The starting design is a nanobody modelled against a NERD domain-containing protein. Every structure and binding effect here comes from computation and would need testing at the bench.

Target sequence: MNKGEAKFVNDLRKFLDRNKNLLGGIDIFLLRNLSRKGIGFFIGSGFYPDFIIWVKNGNTQNMIFIDPKGIRNLGNFNDDKIQLCVSGIKEIENKVNEELERKGEPVSLTLDAFIISVSSYDDIRNTFGEGRHTKEEFEKHNILFQEDETYIKKIFEKAGVI

Starting nanobody: QVQLVESGGGSVQAGGSLRLSCAASGSTVIIFNMGWFRQAPGKEREGVAALNLFRGTPYYANSVKGRFTVSLDNAKNTVYLQMNSLKPEDTALYYCAASLLPVEDFRRESYYQYWGQGTQVTVSA

The two are predicted to dock like this:
């Protein structure tokens, strides 16, 4: 497990410990992709996250896909991986919920996806795309920076868990 | 929507082998588990094997451990069930199933939203 992945796991654990009372009564699981052979049907996306945060609260489930490898190799915001995180995952969410409803399942599901940059905002802002992007522009694209002490909280807020 | 099509069924002598295929097609969705179920005449359908597609973890019923192997061909969206050392009691209609959610118990049919039509496996003594 590389440093960025290890830091993500540690940051998540600290967040859960600090927020036990707020998160009491819900089940939170961290699923790690331990097999390079096992791949879900993320058809046409090229998105292979290392982690899923799976939240169960009654009939509500949230699945949060985390790619902690960052954006170093993703030229600009039009990259297919980034577009999946921004909008594609919500199209899949709609289709999955339609099928769950059609099959009579009592589950309401959300899907969210985030890319976590190990590189600082300052390191990235002038080399990514046409440069000079604001931190807010990255966050609108579900790209978060590990240097931001609140990035785990932002994940949970944007996914609607808190 | 997801469609599942099984193939590879047939008749074989005891001790023989068969490989079942389950090809998945349809609109863009996430599938977390693929399972194999079987139903012998006069019996309830039972879970045989499953594969968690995200983690790659296989699961097997005790009656088939060491004889059956589940695998994935991701490029073809196809899961296989390799059945070796077949016995007459393996005779059944074999179904492929898929789940849209992580499953806690691979044998529980209620976790699977999509089902194939089934393929017959007959093992003669």
């Amino acid at each position: 497990m590389n440093k960025g992945e290890a830091k993500f796991v540690n940051d998540l654990r600290k967040f859960l410990d600090r927020n036990k009372n707020l998160l009491g009564g819900i089940d939170i699981f961290l699923l790690r992709n331990l097999s390079r052979k096992g791949i879900g049907f993320f058809i046409g996306s090229g998105f292979y996250p290392d982690f899923i945060i799976w939240v169960k609260n009654g009939n509500t489930q949230n699945m949060i896909f985390i790619d902690p490898k960052g954006i170093r190799n993703l030229g600009n915001f039009n990259d297919d991986k980034i577009q999946l995180c921004v909008s594609g995952i919500k199209e899949i969410e709609n289709k999955v919920n339609e099928e769950l409803e059609r099959k009579g399942e009592p589950v309401s599901l959300t899907l969210d996806a985030f890319i976590i940059s190990v590189s600082s905002y300052d390191d990235i802002r002038n080399t990514f795309g046409e440069g000079r992007h604001t931190k807010e522009e990255f966050e609108k694209h579900n790209i978060l920076f590990q240097e931001d002490e609140t990035y785990i909280k932002k994940i949970f807020e944007k996914a609607g868990v808190i | 929507q997801v469609q599942l099509v099984e193939s590879g069924g047939g008749s074989v002598q005891a001790g023989g082998s068969l490989r079942l295929s389950c090809a998945a097609s349809g609109s863009t969705v996430i599938i977390f588990n693929m399972g194999w179920f079987r139903q012998a005449p006069g019996k309830e359908r039972e879970g045989v094997a499953a594969l968690n597609l995200f983690r790659g973890t296989p699961y097997y019923a005790n009656s088939v451990k060491g004889r059956f192997t589940v695998s994935l061909d991701n490029a073809k969206n196809t899961v296989y069930l390799q059945m070796n050392s077949l016995k007459p009691e393996d005779t059944a209609l074999y179904y492929c199933a898929a789940s849209l959610l992580p499953v806690e118990d691979f044998r529980r049919e209620s976790y699977y939203q999509y089902w194939g039509q089934g393929t017959q496996v007959t093992v003669s003594a």

Residues are numbered sequentially along each chain, not by an antibody scheme. The binder's CDR1 lies against hydrophobic target residues, including F41, F42, F65, I92 and V96. Its CDR2 pairs backbones with the target's I39 and G40. CDR3 reaches the target's W54 and K56 on a strand, and E99, L100 and K103 on a helix.

What does L101Q do in the binder's CDR3? The mutant is a poorer predicted binder. Leucine rests against the target's L100, V107 and L109, and polar glutamine probably suits that greasy patch badly. The mutant cannot be placed reliably, so its contacts are unknown.

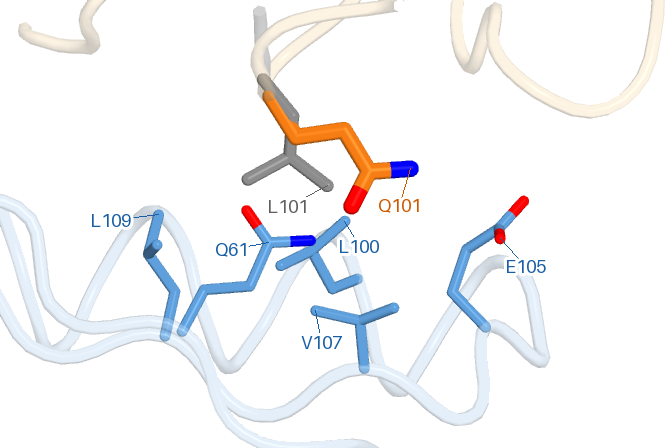
Binder mutation L101Q near target L100, V107 and L109, with the old side chain gray, the new one orange and target residues blue. In every panel, a dashed line is a polar contact in that particular model; some don't hold up in repeat predictions, and the text doesn't count them.

How does the binder fare with L53S in CDR2 and Y114D in CDR3? The pair is predicted to be harmful, and no dependable pose emerges. L53 leans on the target's F41, while Y114 hydrogen-bonds to the target's E99. Serine offers less hydrophobic surface and aspartate could repel that glutamate, so either might be responsible.

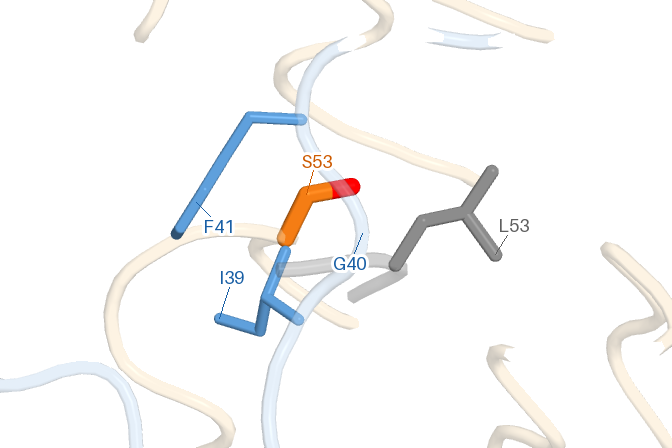
Binder mutation L53S near target I39, G40 and F41.

What about Q113H, in CDR3? This mutant is superior by the score and becomes the best design so far. Histidine keeps glutamine's backbone hydrogen bond to the target's K103 and, though it loses contact with the target's L100, adds a hydrogen bond to the target's E105. The binder's L101 now meets that glutamate too. The added bond plausibly explains the gain.

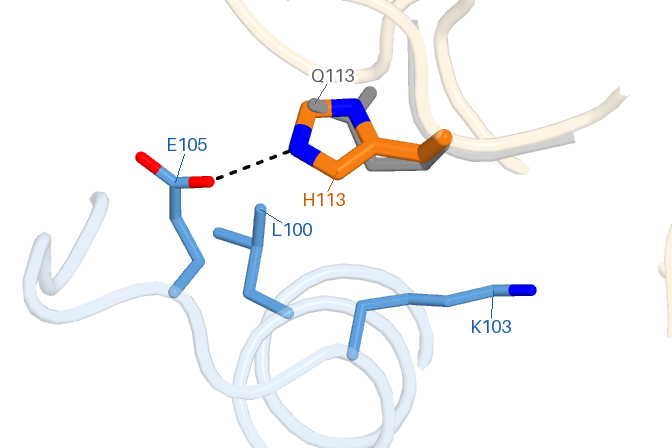
Binder mutation Q113H near target L100, K103 and E105.

With H113 in place, what follows from R55T in CDR2 and Y114F? Together they are predicted to be harmless but unhelpful, and neither is kept. Threonine only grazes the target's L31, where arginine rested. Phenylalanine lies against the target's E99 but lacks the hydroxyl to bond with it, suggesting that this bond is dispensable.

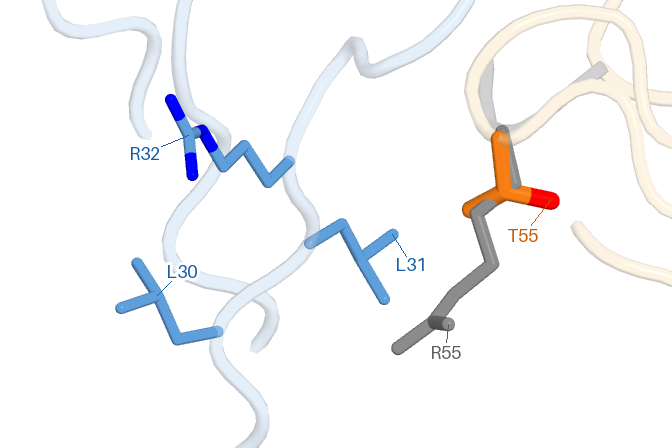
Binder mutation R55T near target L30, L31 and R32.

Do L51Q and G56K, both in CDR2, make a difference? The mutant is about level by the score and is set aside. Neither original residue has a steady partner. Glutamine now brushes the target's I39 and lysine meets the target's L34, but the binder's L53 loses its backbone bond to I39. Gains and losses may cancel.

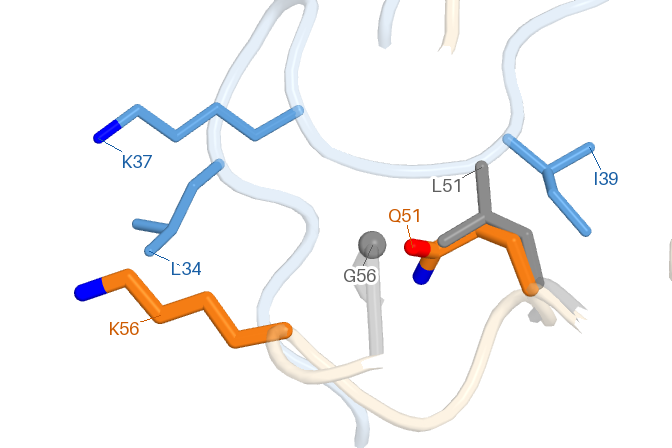
Binder mutations L51Q and G56K near target L34, K37 and I39.

Back in CDR3, what comes of L100V with P102D? The result is a far poorer predicted binder, with no trustworthy pose. The binder's L100 sits against the target's E99 and L100, and its P102 against the target's W54. Valine shortens one hydrophobic contact, while aspartate brings charge to the other and removes proline's rigidity. Their effects cannot be separated.

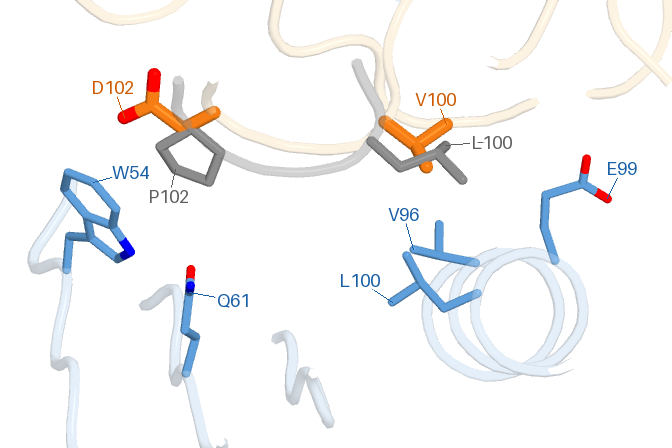
Binder mutations L100V and P102D near target W54, E99 and L100.

And if the same loop takes L100D and L101F? This pair is predicted to be very harmful, and its placement is uncertain. Aspartate would put a negative charge beside the target's E99, and phenylalanine may fit awkwardly where leucine meets the target's V107 and L109.

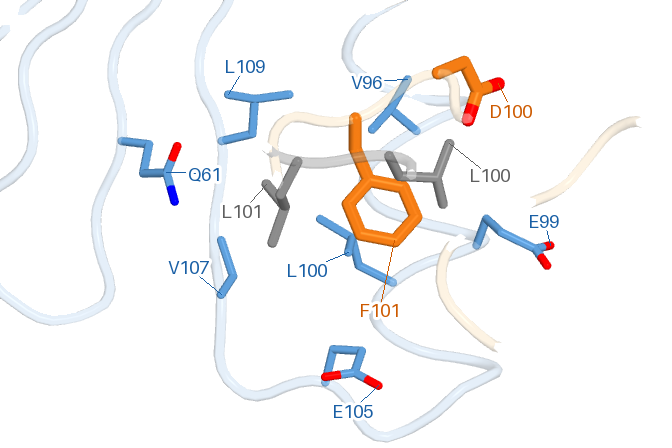
Binder mutations L100D and L101F near target E99, L100, V107 and L109.

What happens with T28D in CDR1 and T57I in CDR2? The mutant is a better predicted binder, and both mutations join the best design so far. Threonine 28 touches the target's I92 and bonds to its I43 backbone; aspartate instead forms a salt bridge with the target's K95. Position 57 has no lasting contact either way. Elsewhere, the binder's F54 gains a backbone bond to the target's S35 as its L53 loses one to I39. The charge pairing is a plausible contributor, though neither mutation is tested alone.

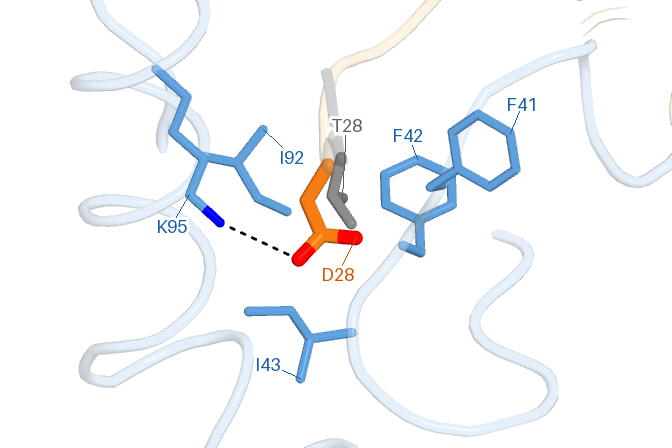
Binder mutation T28D near target I43, I92 and K95.

How does R55T do alongside F106W in CDR3? The combination is predicted to be helpful and is carried forward. Residue 55 only skims the target's L31, R32, L34 and S35 before and after, and residue 106 has no steady partner. CDR1 shifts a little, with the binder's I31 meeting the target's F41 and its F32 replacing I30 against the target's F65. Direct contacts do not explain the gain.

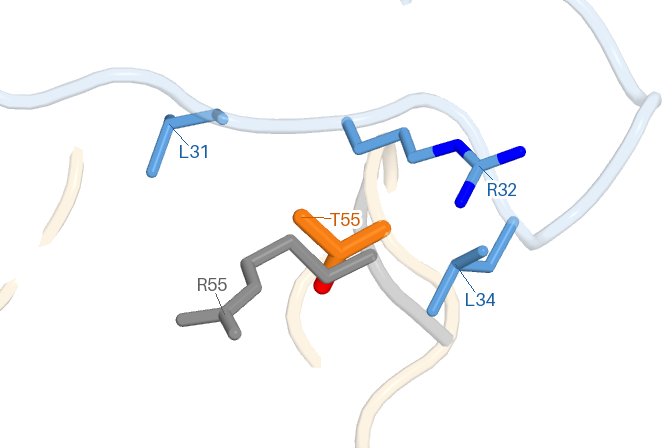
Binder mutation R55T near target L31, R32 and L34.

What is the effect of I31Y in CDR1 with P102F? The mutant is inferior by the score. Phenylalanine keeps proline's contacts with the target's W54 and M63 and adds L31 and I52. However, tyrosine loses isoleucine's hold on the target's F41 and F42, and the binder's V29 leaves the target's K95 and V96. The CDR1 losses may outweigh the extra CDR3 contact.

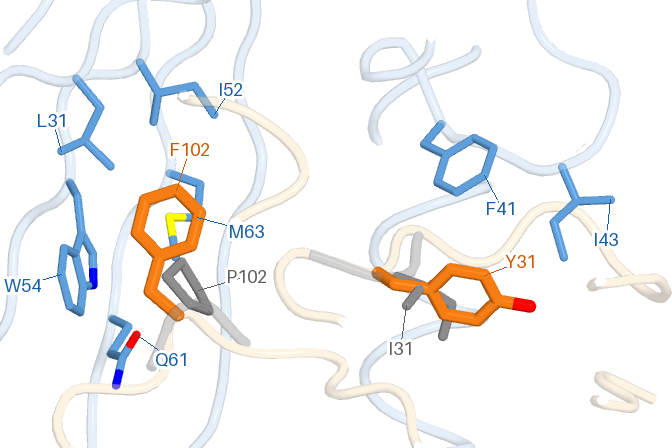
Binder mutations I31Y and P102F near target F41, I52, W54 and M63.

Within CDR1, do V29L and F32Y change anything? They are predicted to be neutral and are dropped. Leucine stays on the target's K95 and V96, exchanging F42 for E99. Tyrosine keeps the target's M63 but loses F65. These modest enlargements appear to be tolerated.

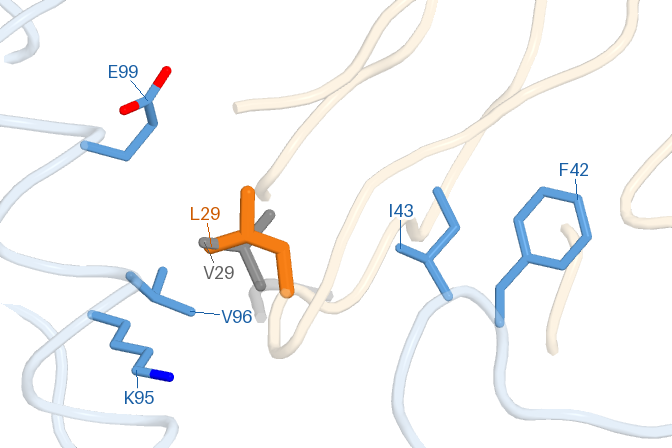
Binder mutation V29L near target F42, K95, V96 and E99.

What if D28T restores the original threonine while CDR3 takes E104L? The mutant is neither a better nor a poorer predicted binder, so the best design so far stands. Threonine only brushes the target's I92 and K95. Leucine gives up glutamate's salt bridge to the target's K56 but keeps W54 and gains F29. Hydrophobic contact may compensate, and neither acidic residue looks indispensable.

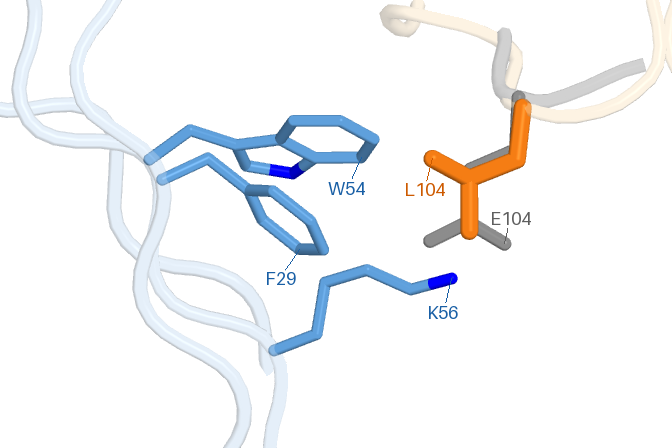
Binder mutation E104L near target F29, W54 and K56.

Where do G56Y and L100F leave the binder? They make it far inferior by the score. Tyrosine settles against the target's S35, and phenylalanine adds the target's V96 to leucine's contacts. Meanwhile the binder's I30, I31 and M34 lose the target's I43, F42 and F41, respectively. Added bulk at either site may be displacing CDR1.

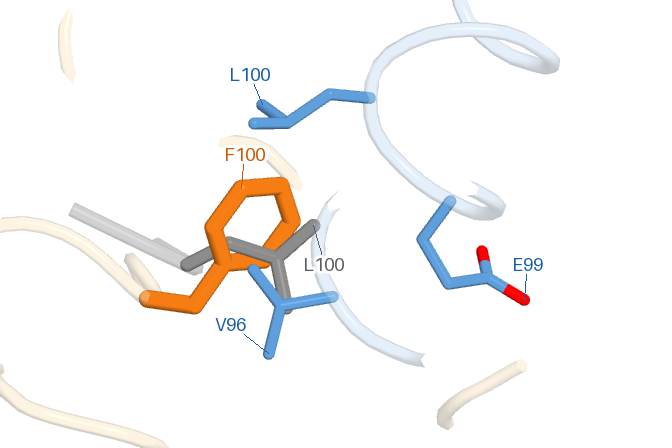
Binder mutation L100F near target V96, E99 and L100.

Does N52Q in CDR2 matter? It is predicted to be harmless, with no benefit, and is not retained. Asparagine has no steady partner and the longer glutamine just reaches the target's L31, so this position probably contributes little directly.

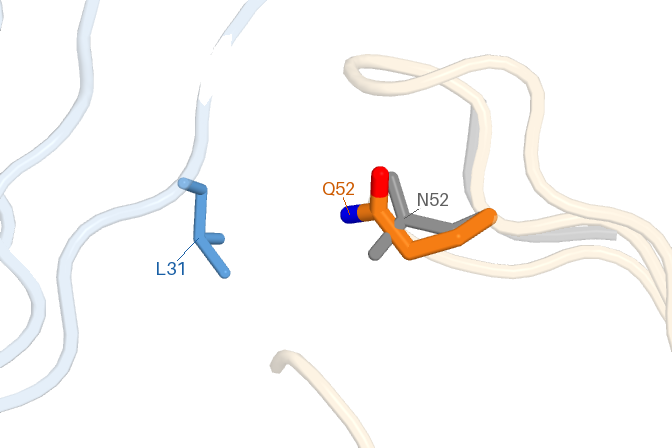
Binder mutation N52Q near target L31.

What does Y114W bring to CDR3? It yields a poorer predicted binder. Tryptophan lies against the target's E99 and K103 without tyrosine's hydrogen bond to E99. Since the mutant carrying phenylalanine tolerated losing that bond, size is the likelier problem. CDR1 also shifts, gaining some contacts while the binder's D28 leaves the target's K95 and its I31 leaves F42.

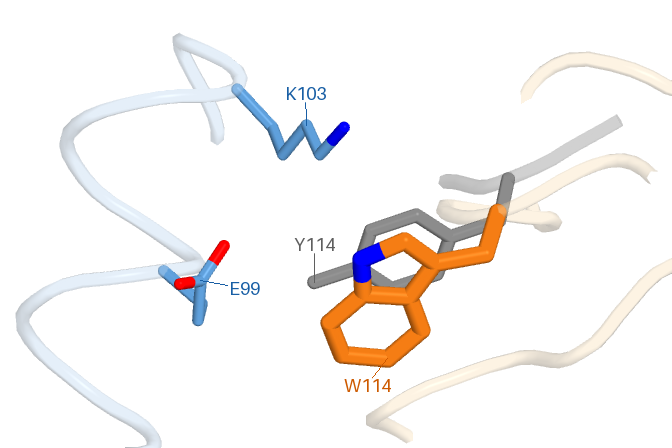
Binder mutation Y114W near target E99 and K103.

The best design overall carries T28D, R55T, T57I, F106W and Q113H. It is a far better predicted binder than the start, although its modelled interface is only moderately certain.

Final nanobody: QVQLVESGGGSVQAGGSLRLSCAASGSDVIIFNMGWFRQAPGKEREGVAALNLFTGIPYYANSVKGRFTVSLDNAKNTVYLQMNSLKPEDTALYYCAASLLPVEDWRRESYYHYWGQGTQVTVSA

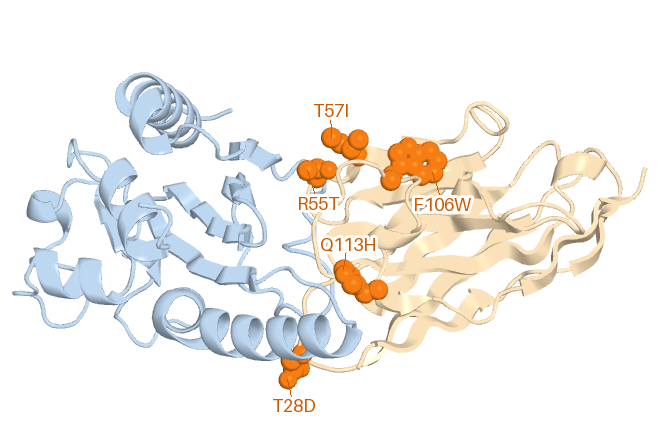
The final complex, with the target pale blue, the binder pale orange and side chains that differ from the start as orange spheres.

For this target, the predictions favor hydrophobic contact in two regions. Binder residues 29 to 32, helped by M34, L53 and the framework, cover the target's F41, F42, F65, I92 and V96, while the binder's F54 lies against P49 and I52. In CDR3, leucines at 100 and 101 meet the target's L100, V107 and L109, and P102 meets W54 and M63. At the charged margins, the predictions favor histidine at binder position 113 beside the target's E105, and tyrosine or perhaps phenylalanine at 114 beside E99. Acidic residues at 28 and 104 complement the target's K95 and K56 but seem replaceable. The things to avoid are glutamine at 101, tryptophan at 114 and, on the weaker evidence of paired mutations, acids at 100, 102 or 114 and bulky rings that may pull CDR1 away from the target's F41 and F42.